Q: The target is a DNA-binding response regulator of the OmpR family, from Actinomycetes, and the binder is an antibody Fv.

Target: MRALLRRHDDGPPTLDLGERWLDVAGRRVVGGAEGPVELSGRECQLLHLFASHPRHVLTRDELRRRVFEDADSPGAVDTYVYYLRRKLGRGVVRTVRGLGYQMGSA

Starting Fv: VH: QVQLVQSGAEVKKPGSSVKVSCKSSGGSIRDYWISWVRQAPGQGLDWMGGIIAKFRDTAYAQKFQGRVTISADIFSNTAYMELNSLTSEDTAVYFCARALDIIDDDVLDVWGQGTTVTVSS VL: QSALTQPPAVSGTPGQRVTISCSGSDSNSGGYEVNWYQQFPGTAPKLLIYSNNQRPSVVPDRFSGSKSGTSASLAISGLQSEDEAEYYCAASDNNSYVIVFGGGTQLTVL

Predicted complex (target, then binder):
């Protein structure tokens, strides 16, 4: 009898980003020529949300509610979008002026 | 309002180096890219590189890689650009500029007045 | 890095609408946004338009920007003699923080 915590069905979920994919449990983006890109917990949560809703424009308020705590600074959404862009390329998240952000090409 | 004030004009000999300062007032440089852009007489704008002190991150144009060092001192609210191994082709006005915000980091919003560097033998 | 190509000169008369083009050699994917700067002789550049078509509040609304495919454009309506200046486009690509300027366009107002 296999323990539930070690079953193959609990393998990390992966999300297709286009040319790469997100290993949510491993907190990394894999499949790129430069090898795995390690993400912080917040970076991974943020990218996971975008990749789960690739056609939806997510407002800063929605991103704040789903990913960030009330104690985080008011600019935390923009700061973590910057972190994702530096690690994964400027095109990974698209700015939609006046509305928010959207999944881009990764 | 935010202002960038640069150090004064300099006359240099070939083979020497120059270090230009860019002091911010009315706002911190910590959270913004500070870029350096030069303009030779009668020529266009030529981006040299930049720094964002918050993330200890720099970027350099390939043309200047290895000759330019860009730094920042958050305490004095001042950015610096040092260019080594000067030639007469380095005679130019050197501008610093601050990005619009953390996301529009390639949008140069506030500019210093410029520093004329003349390299002559 | 992509080159940005601008005409070296354009001209117009007061009251006309003029345009200044800026084209990138490898921006077919629409991979970057274009910024525009105005520079008078002996002065620093001034931000005029950013992110293709965004205008800072201090810039008069007769200045506008657009981008279609690989080509961006700055338009100046109601041309005034005070608009005589050098105009630069600039961009960075989607993958790096490297800023590239166009060669500049001298606008002459007759």
């Amino acid at each position: 009898m296999r323990a539930l915590l070690r079953r193959h069905d609990d393998g990390p979920p992966t999300l297709d980003l286009g040319e790469r994919w997100l290993d949510v449990a491993g907190r990394r983006v894999v499949g790129g020529a430069e090898g795995p890109v390690e993400l912080s917990g917040r970076e991974c949560q943020l990218l996971h949300l975008f990749a789960s809703h690739p056609r939806h424009v997510l407002t800063r308020d929605e991103l704040r509610r789903r990913v960030f705590e009330d104690a985080d600074s008011p600019g935390a959404v923009d700061t973590y979008v910057y972190y994702l862009r530096r690690k994964l390329g400027r095109g990974v998240v698209r700015t939609v002026r006046g509305l928010g952000y959207q999944m881009g090409s990764a | 309002q935010v202002q960038l004030v640069q150090s004064g004009a300099e006359v240099k000999k070939p083979g020497s180096s120059v270090k230009v300062s860019c002091k911010s007032s009315g706002g911190s440089i910590r959270d913004y890219w500070i870029s350096w852009v030069r303009q030779a007489p009668g020529q266009g704008l030529d981006w040299m590189g930049g720094i964002i002190a918050k993330f200890r991150d720099t970027a350099y144009a390939q043309k200047f890689q290895g000759r330019v060092t860009i730094s920042a001192d958050i305490f004095s609210n001042t950015a610096y650009m040092e260019l080594n191994s000067l030639t007469s082709e380095d005679t130019a006005v050197y501008f610093c500029a601050r990005a619009l915000d953390i996301i529009d980091d390639d949008v140069l919003d506030v500019w210093g007045q410029g520093t004329t560097v003349t390299v002559s033998s | 890095q992509s080159a940005l190509t601008q005409p070296p000169a354009v001209s117009g008369t007061p009251g006309q609408r003029v345009t200044i083009s800026c084209s990138g050699s490898d921006s077919n994917s629409g991979g970057y946004e274009v910024n525009w700067y105005q520079q008078f002789p002996g002065t620093a550049p001034k931000l005029l338009i950013y992110s293709n078509n965004q205008r800072p509040s201090v810039v008069p609304d007769r200045f506008s920007g657009s981008k279609s495919g690989t080509s961006a454009s700055l338009a100046i309506s109601g041309l005034q003699s005070e608009d005589e200046a050098e105009y630069y486009c600039a961009a960075s690509d989607n993958n790096s923080y490297v800023i590239v300027f166009g060669g500049g366009t001298q606008l002459t107002v007759l």

Where does the antibody sit?

A: On a mostly helical patch, where target Tyr82, Tyr83 and Val81 offer packing surface alongside Arg85, Arg86, Arg90 and a loop residue, Arg97. The structures and binding effects described here, however plausible, are computed and not measured. Binder residues carry a VH or VL label, and numbering is sequential along each chain.

Q: I'm tempted to drop VH Asp105Pro + VH Leu108Phe from the panel. Would that mean missing a better binder?

A: Yes, keep it; it is predicted to bind better. In CDR-H3, VH Asp105 forms a salt bridge with target Arg90, whereas proline packs against that arginine. VH position 108 makes no stable contact either way. Elsewhere, VH Ile52 and VH Asp57 settle against target Tyr82, while some polar contacts disappear. Proline may stiffen the loop usefully, but neither substitution can be credited alone. This variant becomes the template, the design that substitutions are made on.

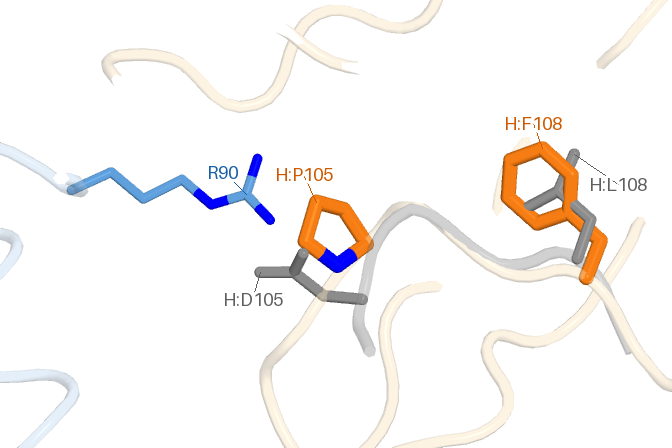
VH Asp105Pro + VH Leu108Phe near target Arg90, with the old binder laid onto the new pose, old side chains gray, new ones orange and target residues blue. Dashes in these pictures mark polar contacts in a single prediction; some don't hold up in repeat predictions, and the text doesn't count them.

Q: Would VL Tyr50Glu make the binder better?

A: Probably not; it looks far worse in the prediction. This framework tyrosine lies against target Arg97, and glutamate makes a salt bridge there instead. Meanwhile, VH Asp104 shifts from target Arg85 and Thr95 toward Arg97. A new charge pair apparently cannot make up for the lost ring and the disturbed contacts.

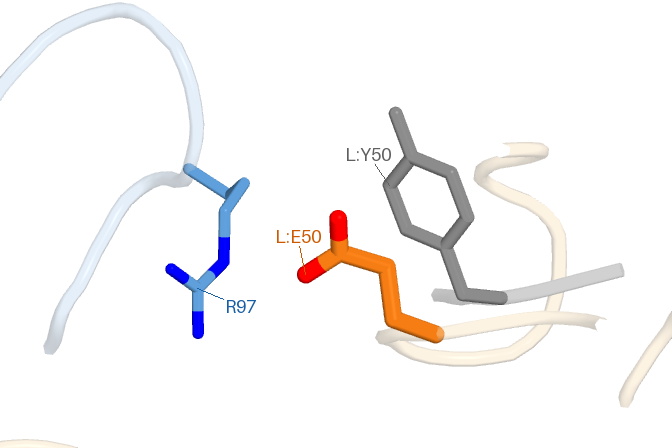
VL Tyr50Glu beside target Arg97.

Q: Should I expect VH Pro105Arg to boost binding?

A: No, expect a steep decline. The proline rests against target Arg90, and with arginine the complex has no reliable predicted arrangement. Repulsion between the positive charges is a reasonable guess, as is a more flexible loop.

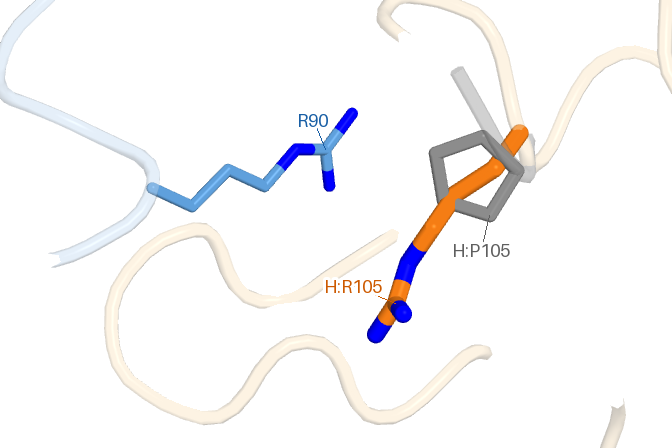
VH Pro105Arg laid onto the template's pose, with target Arg90.

Q: Would I miss a better binder by dropping VH Lys54Met + VL Ser96Val?

A: No, drop it; predicted binding falls sharply. VH Lys54 in CDR-H2 hydrogen-bonds to target Thr79, which methionine only grazes. VL Ser96 in CDR-L3 has a backbone hydrogen bond with target Arg90, while valine holds no lasting contact. Either lost bond could matter.

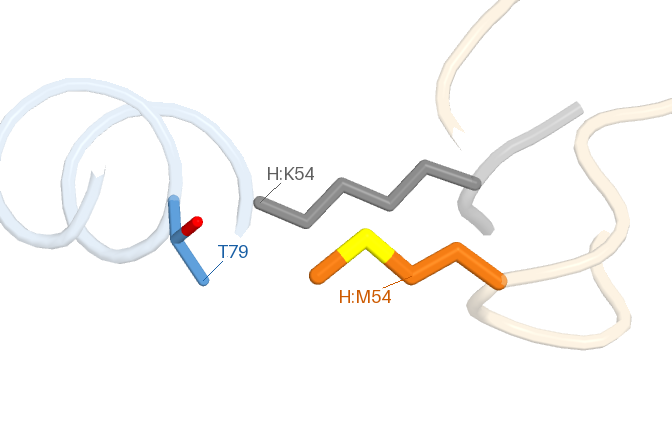
VH Lys54Met beside target Thr79.

Q: Would VH Asp101Tyr improve the binder?

A: Probably not; it is modelled as much worse. This CDR-H3 aspartate packs against target Arg97 and pairs with its charge. Tyrosine is neutral and bulkier, and either property might be the problem, but the variant's placement is too uncertain to tell.

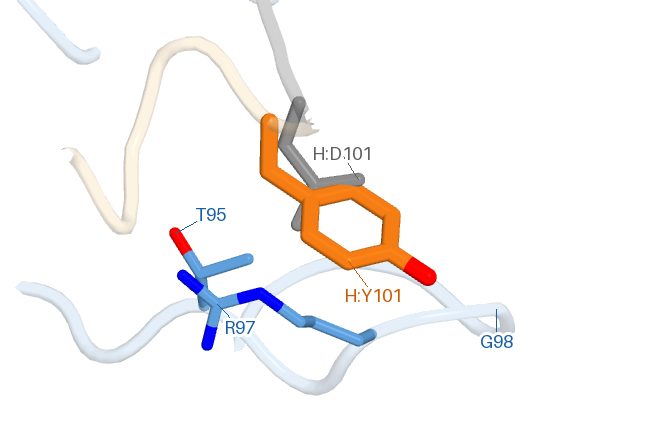
VH Asp101Tyr laid onto the template's pose, with target Thr95, Arg97 and Gly98.

Q: Should I expect a boost from VH Asp104Thr?

A: No, expect a large decline. From CDR-H3, the aspartate forms salt bridges with target Arg85 and Arg90 and a hydrogen bond with target Thr95. Threonine loses these and merely brushes target Arg97. Its hydroxyl seems a poor replacement for a carboxylate between arginines.

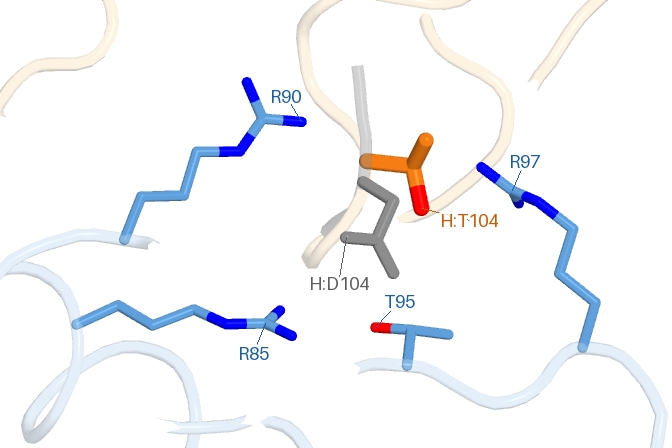
VH Asp104Thr among target Arg85, Arg90, Thr95 and Arg97.

Q: I'm tempted to leave out VH Arg56Asp. Would I miss a better binder?

A: Yes, keep it; computed binding improves. Neither residue at this CDR-H2 position holds a steady contact with the target, so any effect looks indirect. VH Phe55 gains a backbone hydrogen bond with target Arg86, VH Ile103 meets target Tyr101, and VL Tyr97 meets target Tyr82. Swapping a positive charge for a negative one may also suit this arginine-rich site. The substitution joins the template.

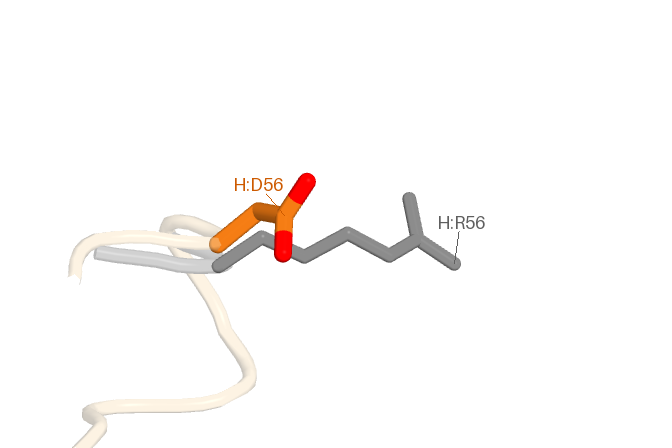
VH Arg56Asp, with no target residue close enough to draw.

Q: Would VL Tyr97Val make the binder better?

A: Probably not; the prediction is far worse. This CDR-L3 tyrosine lies against both target Tyr82 and Arg90, as a broad aromatic ring can. Valine keeps neither contact, presumably because it is too short.

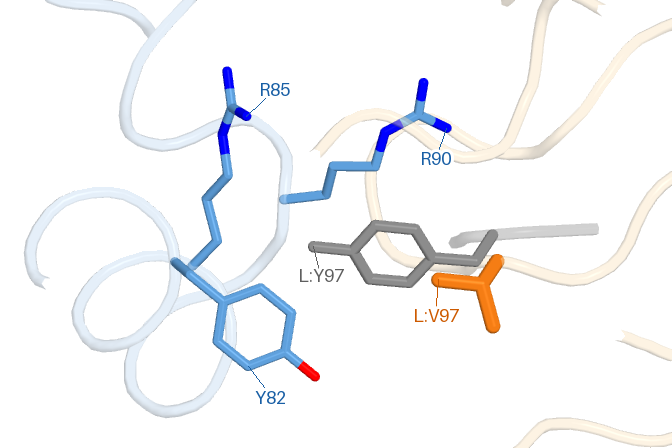
VL Tyr97Val with target Tyr82, Arg85 and Arg90.

Q: Should I expect VH Asp57Glu + VL Asn53Ser to boost binding?

A: No, expect it to fall a long way. VH Asp57 in CDR-H2 hydrogen-bonds to target Tyr82, packs against it, and forms a salt bridge with target Arg86. Glutamate keeps the polar links but loses the packing, and VH Ile52 also leaves that tyrosine. VL position 53 in CDR-L2 has no stable contact before or after. The longer acid may fit less snugly, though the pairing leaves the cause open.

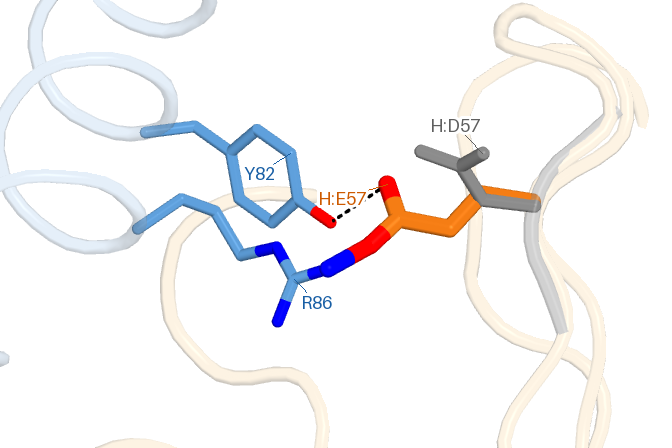
VH Asp57Glu with target Tyr82 and Arg86, the old binder laid onto the new pose.

Q: If I drop VH Asp104Tyr + VH Asp106Met, do I lose a better binder?

A: No, drop it; modelled binding is much weaker. In the current template, VH Asp104 engages target Arg85 and Thr95, while VH Asp106 pairs with target Arg90 and Arg97. The variant cannot be placed with confidence. Removing both CDR-H3 acids plausibly leaves those arginines short of charge partners.

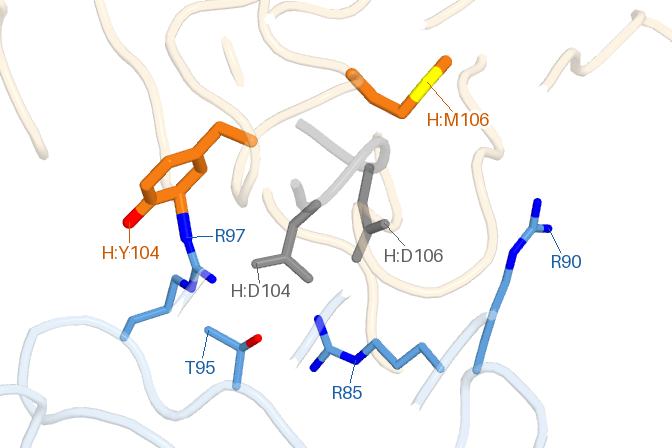
VH Asp104Tyr + VH Asp106Met with target Arg85, Arg90, Thr95 and Arg97.

Q: Would VH Asp104Val make a better binder?

A: Probably not; it is predicted to be far worse. The salt bridge to target Arg85 and the hydrogen bond to target Thr95 give way to glancing contacts with those residues and target Arg90. Valine resembles threonine in shape and also lacks charge, which suggests that this spot needs an acid.

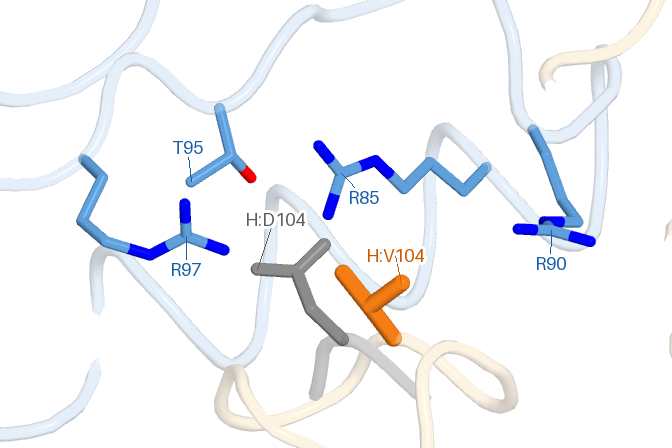
VH Asp104Val among target Arg85, Arg90, Thr95 and Arg97.

Q: Should I expect stronger binding from VH Asp57Gln + VL Tyr50Phe?

A: No, expect a major decline. Glutamine hydrogen-bonds to target Tyr82 and Arg86, but it lacks the aspartate's salt bridge and packing. Phenylalanine lies against target Arg97 as the tyrosine does. The lost charge is the more visible suspect, although the missing hydroxyl cannot be ruled out.

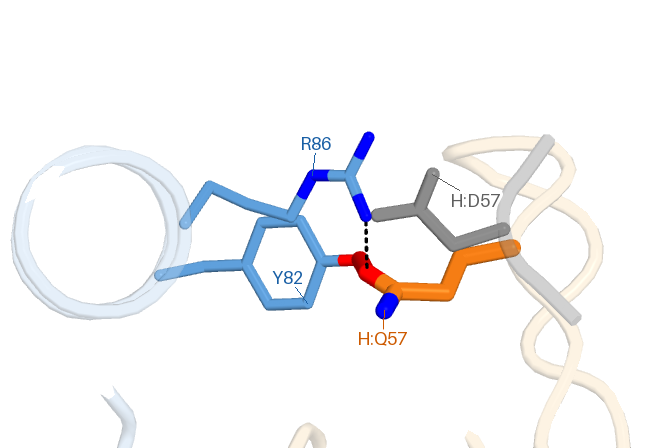
VH Asp57Gln with target Tyr82 and Arg86.

Q: I'm inclined to drop VL Tyr97Asn. Would that cost me a better binder?

A: No, drop it; predicted binding declines greatly. Asparagine gives up the ring's contact with target Tyr82 and only skims target Arg90. Neighbouring VL Ser96 also loses its backbone hydrogen bond to that arginine. Since a small polar residue and a small hydrophobic one both fare badly, the ring's size and shape probably matter.

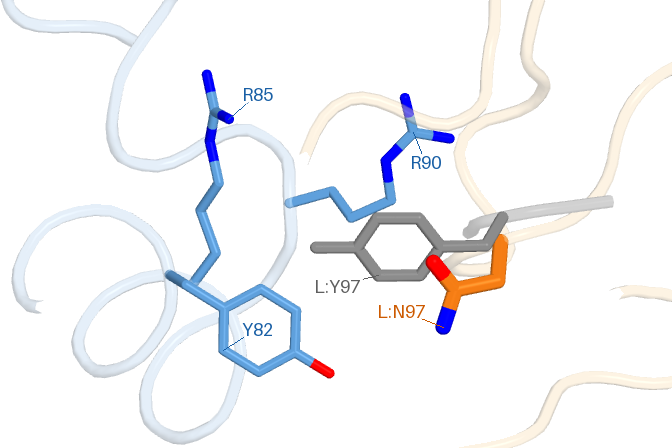
VL Tyr97Asn with target Tyr82, Arg85 and Arg90.

Q: Would VH Ile102Met make the binder better?

A: Probably not; it looks much worse as modelled. Both side chains pack against target Asp78 from CDR-H3, so the local contact doesn't explain the result. Further away, VH Ile52 and VH Asp57 lose their packing on target Tyr82. Replacing a branched side chain with a flexible one may change how the antibody sits.

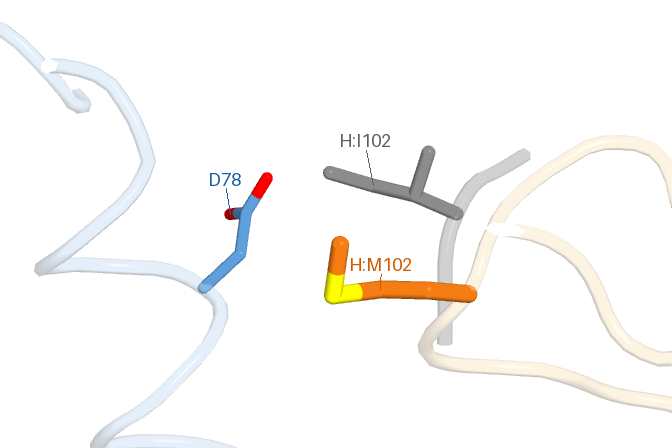
VH Ile102Met beside target Asp78.

Q: Should I expect VH Phe55His + VH Asp104Tyr to boost binding?

A: No, expect a severe drop. VH Phe55 in CDR-H2 covers target Thr79, Tyr82 and Tyr83, and histidine is smaller and more polar. Tyrosine at VH position 104 removes the acid that holds target Arg85 and Thr95. Both changes could hurt, but there is no trustworthy structure to show how.

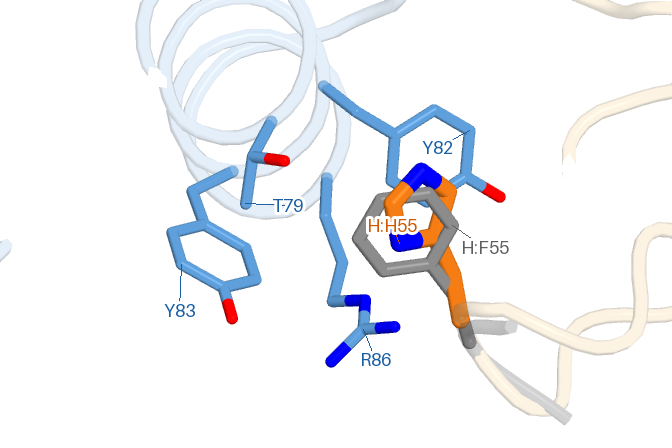
VH Phe55His laid onto the template's pose, with target Thr79, Tyr82, Tyr83 and Arg86.

Q: Would dropping VH Asp104Glu mean missing a better binder?

A: Yes, keep it; binding is predicted to improve. Glutamate retains the contacts with target Arg85 and Thr95, adds a salt bridge to target Arg90, and packs against target Arg97. Some packing by VH Asp101 and VH Ile103 is lost, but the same charge on a longer side chain seems to span the arginines better. This variant becomes the template.

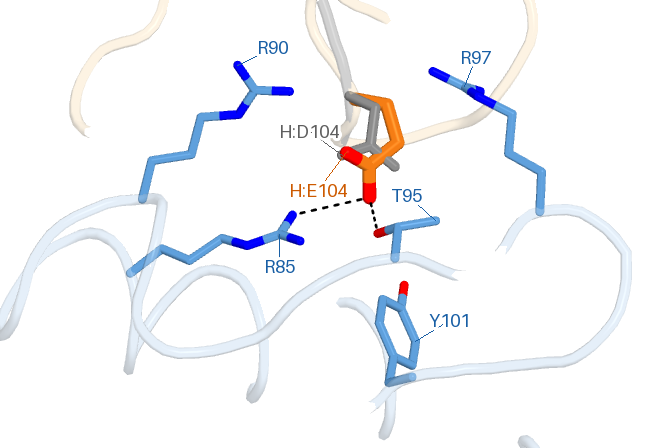
VH Asp104Glu among target Arg85, Arg90, Thr95, Arg97 and Tyr101.

Q: Would VH Ile103Val improve the binder?

A: Probably not; it looks worse in the prediction. This CDR-H3 isoleucine touches target Asp78, Val81 and Tyr82, whereas valine reaches only the aspartate. Being one carbon smaller, it likely leaves hydrophobic surface uncovered.

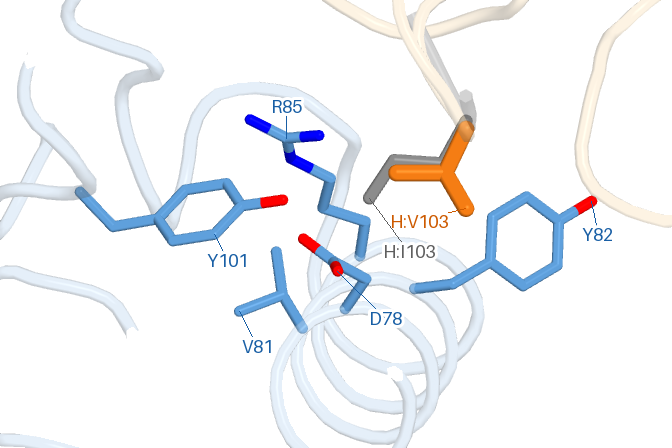
VH Ile103Val with target Asp78, Val81, Tyr82, Arg85 and Tyr101.

Q: Should I expect a boost from VH Asp57Glu + VH Asp106Lys?

A: No, expect a large decline. Lysine puts a positive charge where VH Asp106 pairs with target Arg90 and Arg97, and glutamate lengthens the acid facing target Tyr82 and Arg86. No dependable pose emerges. Repulsion is plausible, but the other variant carrying VH Asp57Glu also fares badly, so lysine cannot take all the blame.

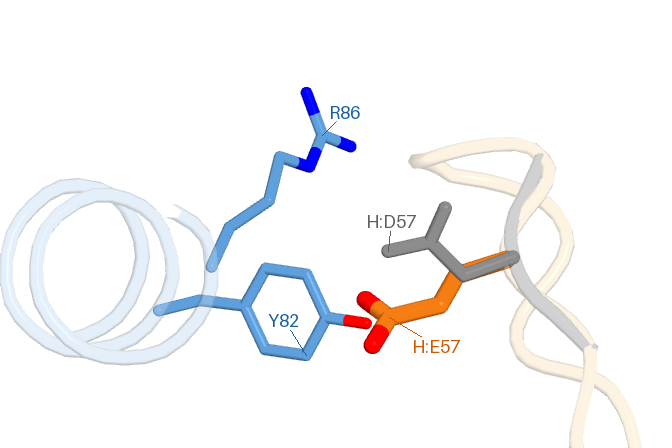
VH Asp57Glu laid onto the template's pose, with target Tyr82 and Arg86.

Q: Which design comes out best overall?

A: The one carrying VH Arg56Asp + VH Asp104Glu + VH Asp105Pro + VH Leu108Phe. It is predicted to bind far better than the starting Fv, and its interface is modelled with confidence.

Final Fv: VH: QVQLVQSGAEVKKPGSSVKVSCKSSGGSIRDYWISWVRQAPGQGLDWMGGIIAKFDDTAYAQKFQGRVTISADIFSNTAYMELNSLTSEDTAVYFCARALDIIEPDVFDVWGQGTTVTVSS VL: QSALTQPPAVSGTPGQRVTISCSGSDSNSGGYEVNWYQQFPGTAPKLLIYSNNQRPSVVPDRFSGSKSGTSASLAISGLQSEDEAEYYCAASDNNSYVIVFGGGTQLTVL

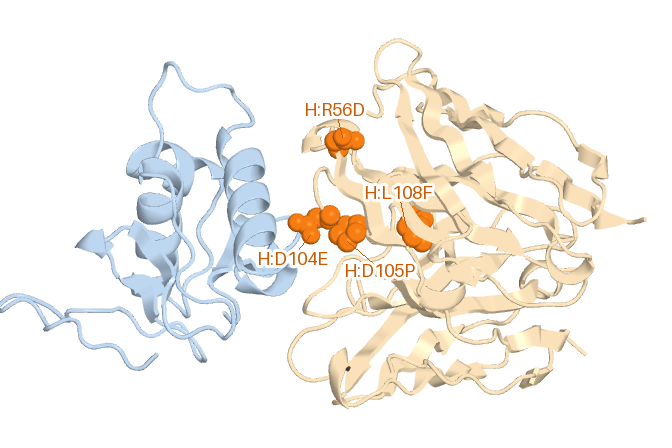
The whole final complex, with the target pale blue, the binder pale orange and side chains that differ from the start as orange spheres.

Q: So what does this target want from a binder?

A: The predictions favor acids placed to meet its arginines. The clearest case is VH position 104, facing target Arg85 and Arg90, where glutamate does better than aspartate and the neutral replacements do far worse. VH Asp101 pairs with target Arg97. VH Asp106, facing target Arg90 and Arg97, and VH Asp57, facing target Arg86, also look worth keeping, though that evidence comes from paired substitutions. Even without direct contact, aspartate is preferred to arginine at VH position 56.

They also favor close packing: aromatic VL Tyr97 against target Tyr82 and Arg90, VL Tyr50 against target Arg97, and probably VH Phe55 across target Tyr82 and Tyr83. Isoleucine suits VH positions 102 and 103 along the target helix, and VH Pro105 and VH Phe108 are supported as a pair.

They argue against adding positive charge to CDR-H3, shrinking the packing residues, or giving up an aromatic contact just to make another salt bridge.